Designing a nanobody against a BRO-N domain-containing protein

The target is a BRO-N domain-containing protein from Rhodobacterales: MTDQLKTFEAPALGNLKFTVWDREGEPWFIAKEVLKVLEYKTRSTHTILNYIDPEEKVKESIKSLSNSVPLLARHKMSAHHPHWFISESGLYKLIMRSNKPEAQQFQDWVTKVVLPAIRKDGG

The starting nanobody, numbered sequentially along its chain, is: QVQLQESGGGLVQAGGSLRLSCAASGYPISRLHVGWYRQAPGKEREFVAAILTNGSTDYADSVKGRFTISRDNAKNTVYLQMNSLKPEDTAVYYCAAMPRSEPLAKYWGQGTQVTVSS

Modelled complex:
Amino acid sequence: MTDQLKTFEAPALGNLKFTVWDREGEPWFIAKEVLKVLEYKTRSTHTILNYIDPEEKVKESIKSLSNSVPLLARHKMSAHHPHWFISESGLYKLIMRSNKPEAQQFQDWVTKVVLPAIRKDGG
Amino acid sequence: QVQLQESGGGLVQAGGSLRLSCAASGYPISRLHVGWYRQAPGKEREFVAAILTNGSTDYADSVKGRFTISRDNAKNTVYLQMNSLKPEDTAVYYCAAMPRSEPLAKYWGQGTQVTVSS
């Protein structure tokens, strides 16, 4: 079984760690982790999912996508529960809605770090 | 350099319609994420609508069903069709663009005033 999840660090975003699903060469992001970056402090995952089309979101458990021991340990019991993942285009919609400079830094990090790493594994 | 020029603002009665244009020069509009934002006096600028490079669109709840964002690549222009206008839509409307390849390089237009009278 191929491990479909990768952990990335974003030093410019407070050294937060992100779990990214490499879904056939396309990055998908955990909605809860996106919320931490965009600082939607009064908003839930449900709220941001309402901005996103059905094709831009999907539920999956972390356990179903990875056998990585360090990654599963980081998520603990939540690795067995479904998490909402959002697509790259869904992420850009959330970024466009935000006035915060952290949103632009997030998109820049995705473009310069996440995308090359995901597509590099395909070769 | 991306340069953006808004037009189409003006005075309109409540219930009326306006179409705003955001003409881009120096860069193909098809390679830009483009958004419309608005700012009323004394308020923070707020998101109105966006069209991504792939054509996908998004709208603030307050304008859904009334506003439509669209893009004409041949004219290198993004439009905001605003129907059923309300006095609370009164604001300066700005377009902004982010090249897909350079997200930190965000470009803004000068703004166009929309005034909706009751």
């Amino acid at each position: 079984m191929t491990d479909q999840l990768k952990t990335f660090e974003a030093p410019a975003l407070g050294n937060l760690k992100f779990t990214v699903w490499d879904r056939e060469g396309e990055p998908w992001f955990i909605a809860k982790e996106v919320l931490k970056v965009l600082e939607y402090k009064t908003r839930s995952t449900h709220t941001i999912l309402n901005y996103i089309d059905p094709e831009e979101k999907v539920k999956e458990s972390i356990k179903s996508l990875s056998n990585s021991v360090p990654l599963l340990a980081r998520h603990k019991m939540s690795a067995h529960h479904p998490h909402w993942f959002i697509s790259e285009s869904g992420l850009y919609k959330l970024i466009m809605r935000s006035n915060k400079p952290e949103a632009q830094q997030f998109q820049d990090w995705v473009t310069k770090v996440v995308l090359p790493a995901i597509r590099k594994d395909g070769g | 350099q991306v340069q953006l020029q808004e037009s189409g603002g003006g005075l309109v009665q409540a219930g009326g319609s306006l179409r705003l244009s955001c003409a881009a020069s120096g860069y193909p509009i098809s390679r830009l994420h483009v958004g419309w934002y608005r700012q009323a006096p004394g308020k923070e600028r707020e998101f109105v609508a966006a069209i991504l490079t792939n054509g996908s669109t998004d709208y603030a709840d307050s304008v859904k069903g009334r506003f439509t964002i669209s893009r004409d690549n041949a004219k290198n222009t993004v439009y905001l069709q605003m129907n059923s206008l309300k006095p609370e839509d009164t604001a300066v409307y700005y377009c902004a663009a982010m090249p897909r390849s350079e997200p930190l390089a965000k470009y803004w237009g000068q703004g166009t005033q929309v005034t909706v009278s009751s």

All structures and binding effects described here are computed predictions, not measurements.

What is the predicted net effect on binding of Ala105Gly in the starting design? A net gain. Ala105, in CDR3, makes no steady contact, whereas glycine brushes the target's Gln104, Gln107 and Asp108. Losing the methyl group may let the loop settle closer to this helix. The variant becomes the template, the best design so far, on which the next step builds.

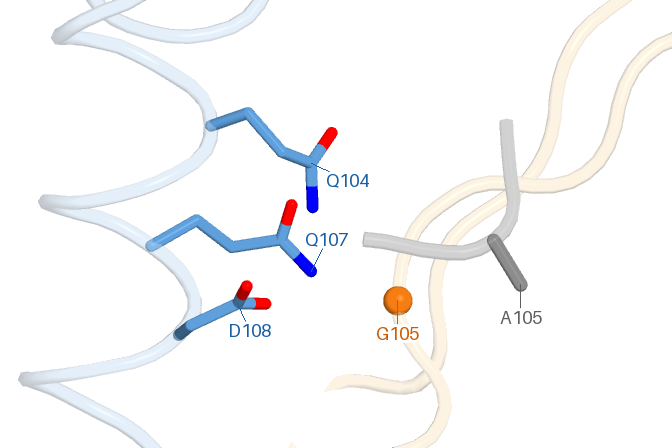
Ala105Gly beside the target's Gln104, Gln107 and Asp108, with the old side chain gray, the new one orange and target residues blue. Only one of the repeated predictions is pictured each time, with dashes for its possible hydrogen bonds; the text follows the consensus of the predictions, so the two can differ.

True or false: relative to the template, Lys106Arg is predicted to favor binding. False; binding is essentially unaffected. In CDR3, lysine grazes the target's Gln104 and Gln107. Arginine keeps the charge, hydrogen-bonds to the backbone of target Ile95 and uses its own backbone to bond with Gln104. These additions bring no clear benefit, and the template stays.

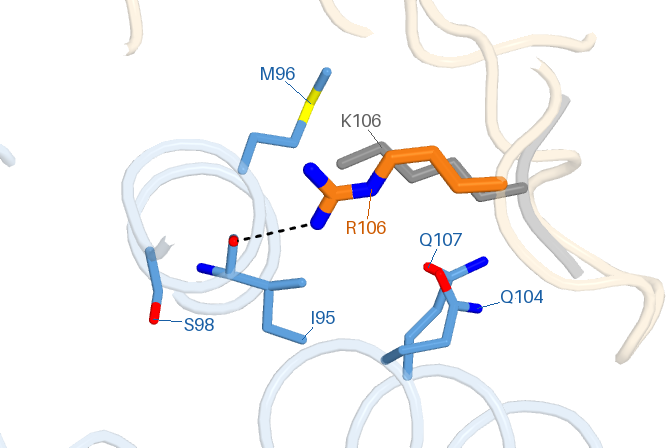
Lys106Arg with the target's Ile95, Met96, Ser98, Gln104 and Gln107.

Is modelled binding worse or better with Gly35Ile? Far worse. This CDR1 glycine lies just within reach of target Met96. Isoleucine packs against that methionine, as does the binder's Leu52, but binder Ala50 loses it and binder Met98 leaves target Tyr92. A bulky, branched side chain probably crowds the space around Met96. The edit is dropped.

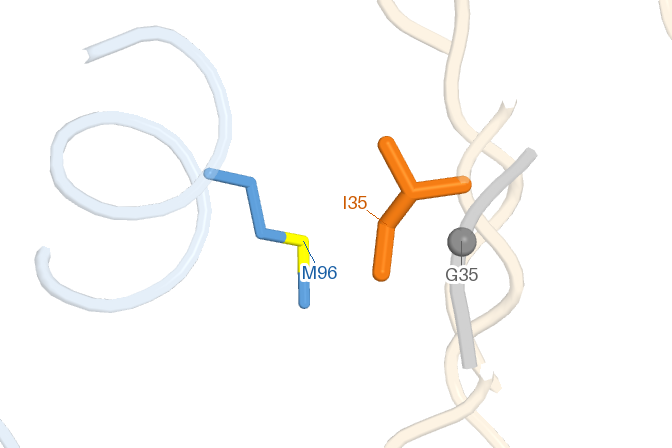
Gly35Ile next to the target's Met96.

Would Leu52Ile + Arg100Thr + Ser101Tyr + Lys106Arg be expected to make this nanobody a worse binder or a better one? Better. In CDR2, Leu52 rests on the target's Ser89 and Lys93, while isoleucine rests on Tyr92 and Lys93. In CDR3, Arg100 gives up salt bridges to target Glu26 and Glu88 and a backbone hydrogen bond to Tyr92, but also escapes the like charge of target Arg119. Its replacement only skims target Gln107 and Thr111.

Binder Tyr101 lacks even serine's faint contact with Thr111, and Arg106 bonds to the target backbone at Ile95 and Ser98. Better packing or less repulsion could explain the gain, but no single edit can be credited, and Lys106Arg alone was neutral. All four enter the template.

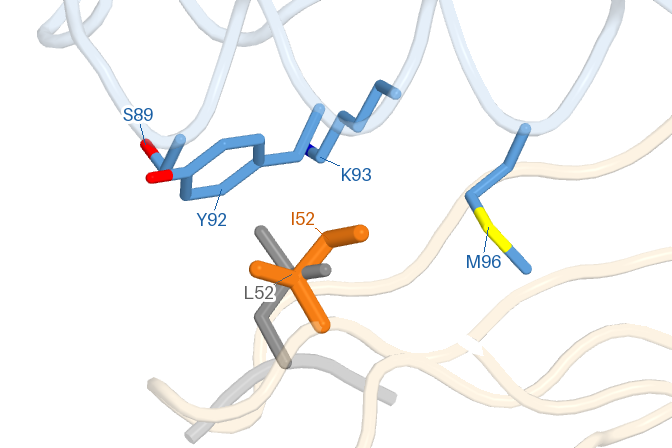
Leu52Ile among the target's Ser89, Tyr92, Lys93 and Met96.

True or false: compared with the template, His33Asn + Pro99Ser changes predicted binding very little. False; binding improves. The smaller asparagine in CDR1 keeps histidine's packing on the target's Tyr92 and Met96. In CDR3, serine adds a light touch on target Thr111 to proline's on Gln107.

The loop's contacts also shift: binder Thr100 now packs on Tyr92, binder Pro103 takes over packing on target Asp108 and Lys112 from binder Leu104, and binder Met98 leaves Met96. Removing a rigid proline may let CDR3 reseat, though the two effects cannot be separated. Both edits are carried forward.

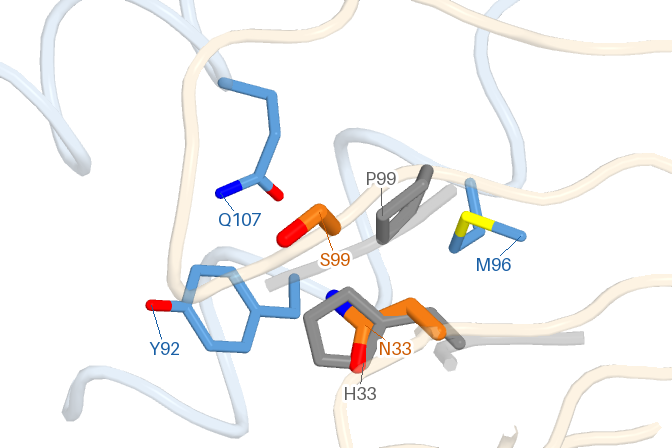
His33Asn + Pro99Ser with the target's Tyr92, Met96 and Gln107.

What net effect on computed binding does Gly35Ser have? Essentially none. Serine turns glycine's marginal contact with target Met96 into packing, and the binder's framework Tyr37 gains hydrogen bonds to the target backbone from Arg97 to Asn99. Binder Ala50 again loses Met96, so that loss alone cannot explain the isoleucine result. The site seems to tolerate a small side chain but not a bulky one. The template keeps glycine.

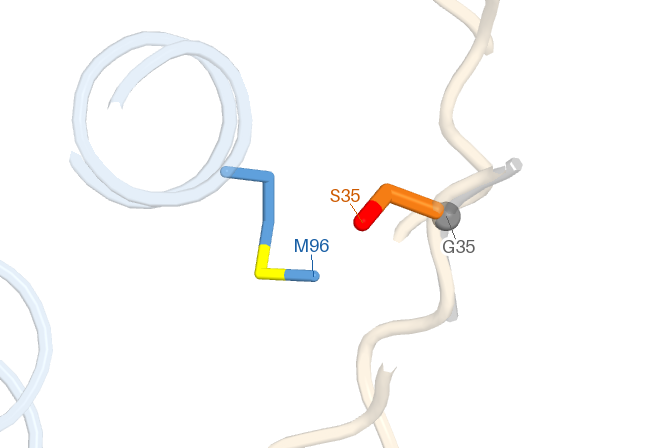
Gly35Ser next to the target's Met96.

True or false: Ser56Trp would favor binding in the model. False; it would disfavor binding. The CDR2 serine sits at the fringe of the target's Glu56, Ser89 and Lys93, and tryptophan presses against Glu56 and Lys93. Covering charged groups with a large, mostly nonpolar ring may cost more in lost hydration than the packing returns. Serine stays.

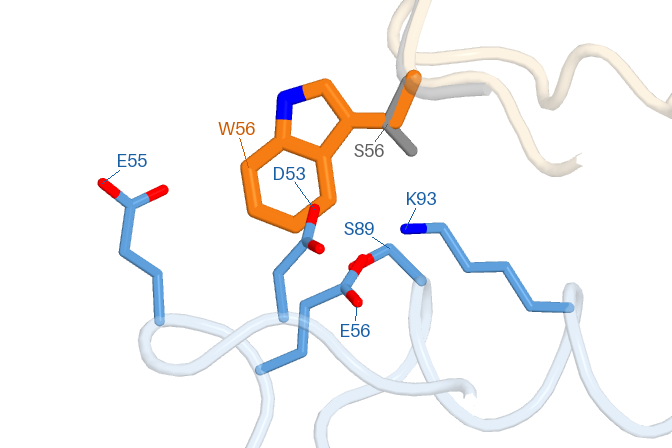
Ser56Trp with the target's Asp53, Glu55, Glu56, Ser89 and Lys93.

Is predicted binding worse or better with Ala96Tyr? Worse. At the base of CDR3, alanine hardly reaches target Met96, while tyrosine packs on it. CDR2 gains hydrogen bonds, but binder Pro103 comes off target Asp108 and Lys112, and binder Leu104 loses its backbone hydrogen bond to Asp108. The ring plausibly pushes CDR3 out of position, and the edit is not kept.

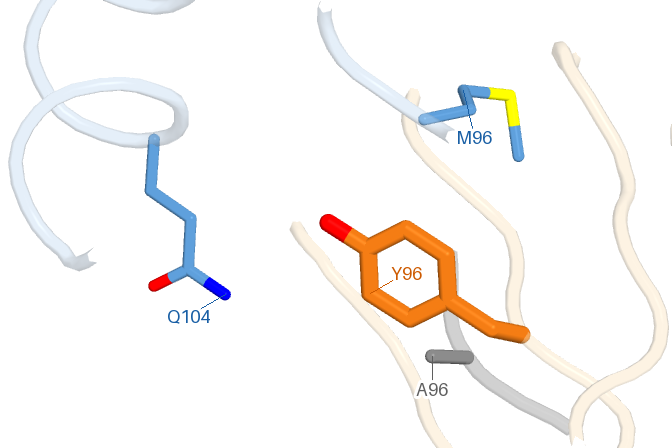
The binder's Ala96Tyr near the target's Met96 and Gln104.

Hypothetically, would Glu102Asp make the nanobody worse or better at binding? Neither, by prediction. Both acidic residues in this CDR3 position make only glancing contact with the target's Asp108 and Thr111, so shortening the side chain probably disturbs little. The template is unchanged.

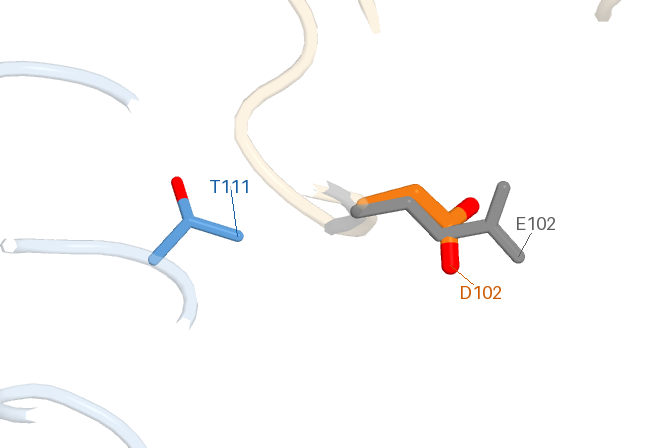
Glu102Asp near the target's Thr111.

True or false: Ser99Asp + Tyr101Leu changes modelled binding very little. False; binding deteriorates. In CDR3, Asp99 replaces serine's light contacts with a backbone hydrogen bond to target Gln107, while Leu101 grazes target Thr111, as tyrosine does in this template. Binder Met98 regains target Met96 and binder Arg106 bonds to the backbone of Ile95, but binder Leu104 loses its bond to Asp108. That loss or the added negative charge may be responsible, though neither edit is tested alone. Both are discarded.

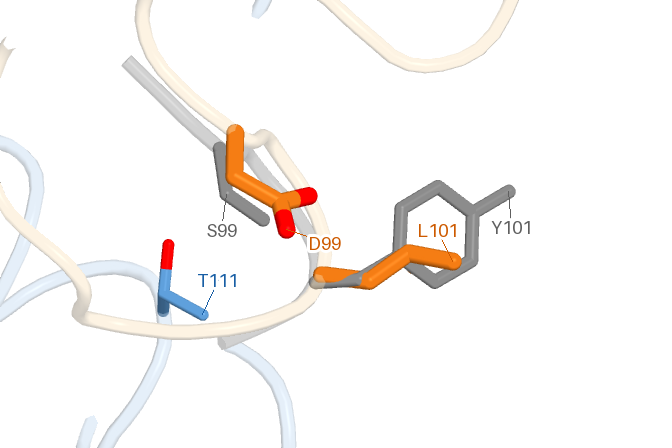
Ser99Asp + Tyr101Leu with the target's Thr111.

What is the expected net effect on binding of Asn54Glu? No real change. The CDR2 asparagine just reaches target Ser89. Glutamate packs against that serine and hydrogen-bonds to it, but also approaches the negative charge of target Glu56. Attraction and repulsion may cancel, and asparagine remains.

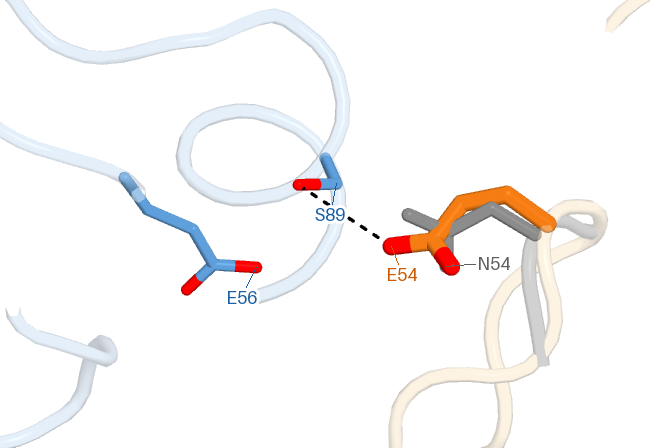
Asn54Glu with the target's Glu56 and Ser89.

True or false: relative to the template, Tyr59His is predicted to favor binding. False; binding stays about the same. This CDR2 position hydrogen-bonds to target Arg97 through its own backbone, which histidine does just as tyrosine does. The edit is not adopted.

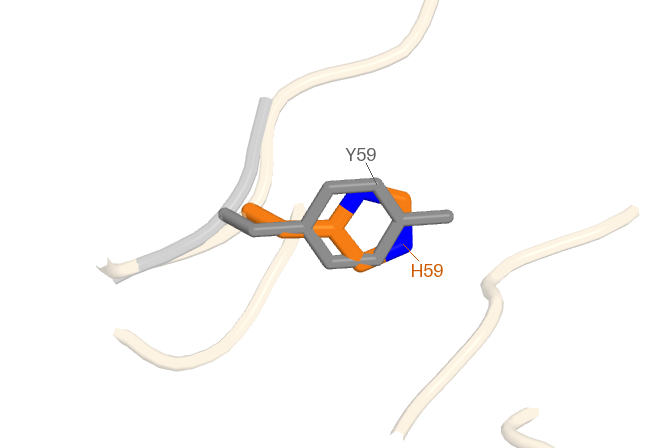
Tyr59His, with no target residue close enough to be drawn.

Is computed binding worse or better with Ala50Phe + Met98Lys + Pro103Lys + Gly105Tyr? Much worse. In CDR2, Phe50 extends alanine's packing on target Met96 to Lys93, while binder Asp58 stops packing on that lysine. In CDR3, Met98 lies against the target's Ile95, Gln104 and Gln107. Lysine keeps Ile95 and adds Met96 and hydrogen bonds to Ser98 and Gln107, but brings a charge to a partly nonpolar patch.

Binder Lys103 abandons proline's packing on target Asp108 and Lys112, and Tyr105 trades glycine's backbone bond to Asp108 for a faint contact with Gln104. Binder Leu104 also loses Asp108. A new salt bridge from binder Glu102 to Lys112 apparently cannot make up for the loosened loop. Blame cannot be assigned to one edit, and none is kept.

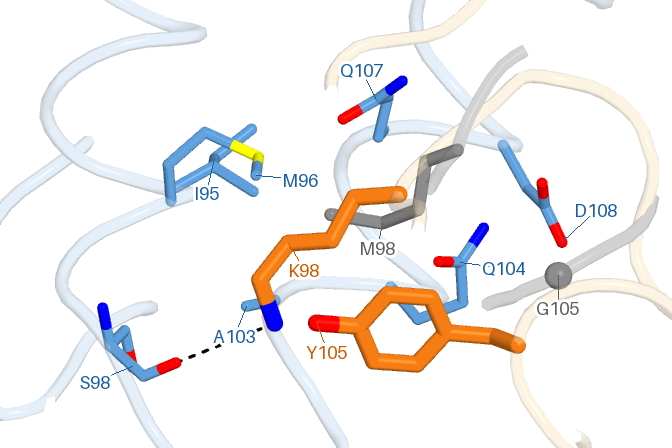
Met98Lys + Gly105Tyr with the target's Ile95, Met96, Ser98, Ala103, Gln104, Gln107 and Asp108.

Would Tyr59Phe be expected to make binding worse or better? Neither. Removing the hydroxyl leaves the backbone hydrogen bond to target Arg97 intact. As with histidine, the main chain appears to do the work. The template retains tyrosine.

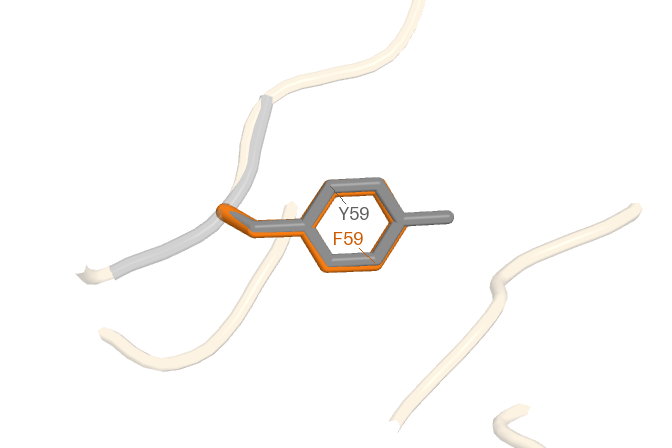
Tyr59Phe, with no target residue near enough to be shown.

True or false: Asn33Phe + Val34Ile changes predicted binding very little. False; binding deteriorates sharply. In CDR1, phenylalanine meets the same target residues as asparagine, Tyr92 and Met96, and position 34 remains on the margin of Met96. Despite a few new contacts elsewhere, binder Ile52 loses Tyr92, binder Met98 loses target Gln104, and binder Leu104 loses its bond to Asp108. The added bulk may displace the neighboring loops, although the edits are not separated. Neither is retained.

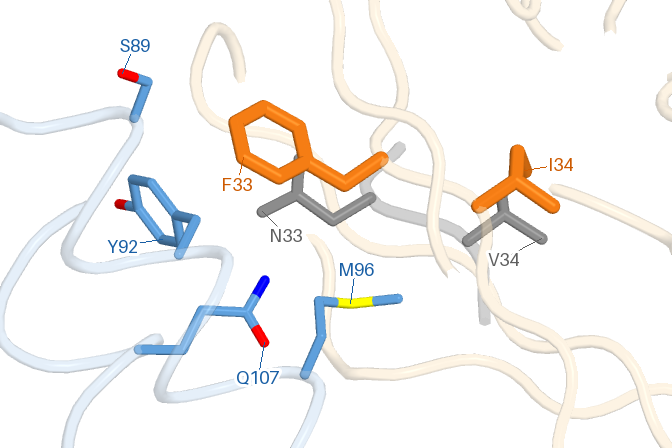
Asn33Phe + Val34Ile with the target's Ser89, Tyr92, Met96 and Gln107.

The best design overall carries His33Asn + Leu52Ile + Pro99Ser + Arg100Thr + Ser101Tyr + Ala105Gly + Lys106Arg. It is predicted to bind far better than the start, with a confidently modelled interface.

Its sequence is: QVQLQESGGGLVQAGGSLRLSCAASGYPISRLNVGWYRQAPGKEREFVAAIITNGSTDYADSVKGRFTISRDNAKNTVYLQMNSLKPEDTAVYYCAAMSTYEPLGRYWGQGTQVTVSS

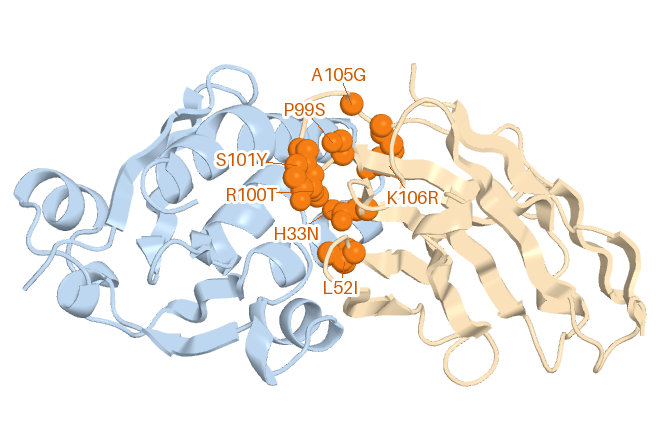
The final complex, with the target pale blue, the binder pale orange and side chains that differ from the start as orange spheres.

The predictions favor a snug fit around the target's Tyr92 and Met96. Tyr92 meets the binder's modestly sized Asn33, Ile52 and Thr100, while Met96 meets Asn33, aromatic Phe47 and small Ala50, with Tyr37 bonding to its backbone. The target's Lys93 and Arg97 suit the acidic Asp58, which packs on the first and forms a salt bridge with the second. Binder position 59 contributes its backbone and accepts all three rings tried.

In CDR3, the models favor nonpolar Met98 against target Ile95, Pro103 against Asp108 and Lys112, and glycine at 105, whose backbone joins that of Leu104 in bonding to Asp108. Arg106 reaches target Ser98 and Gln104, though it shows no advantage over lysine alone. The predictions disfavor bulk at binder positions 35, 56 and 96, and possibly 33, even when it adds contacts. They also warn against loosening CDR3 from Asp108, since every variant that loses the Leu104 bond is predicted to bind worse.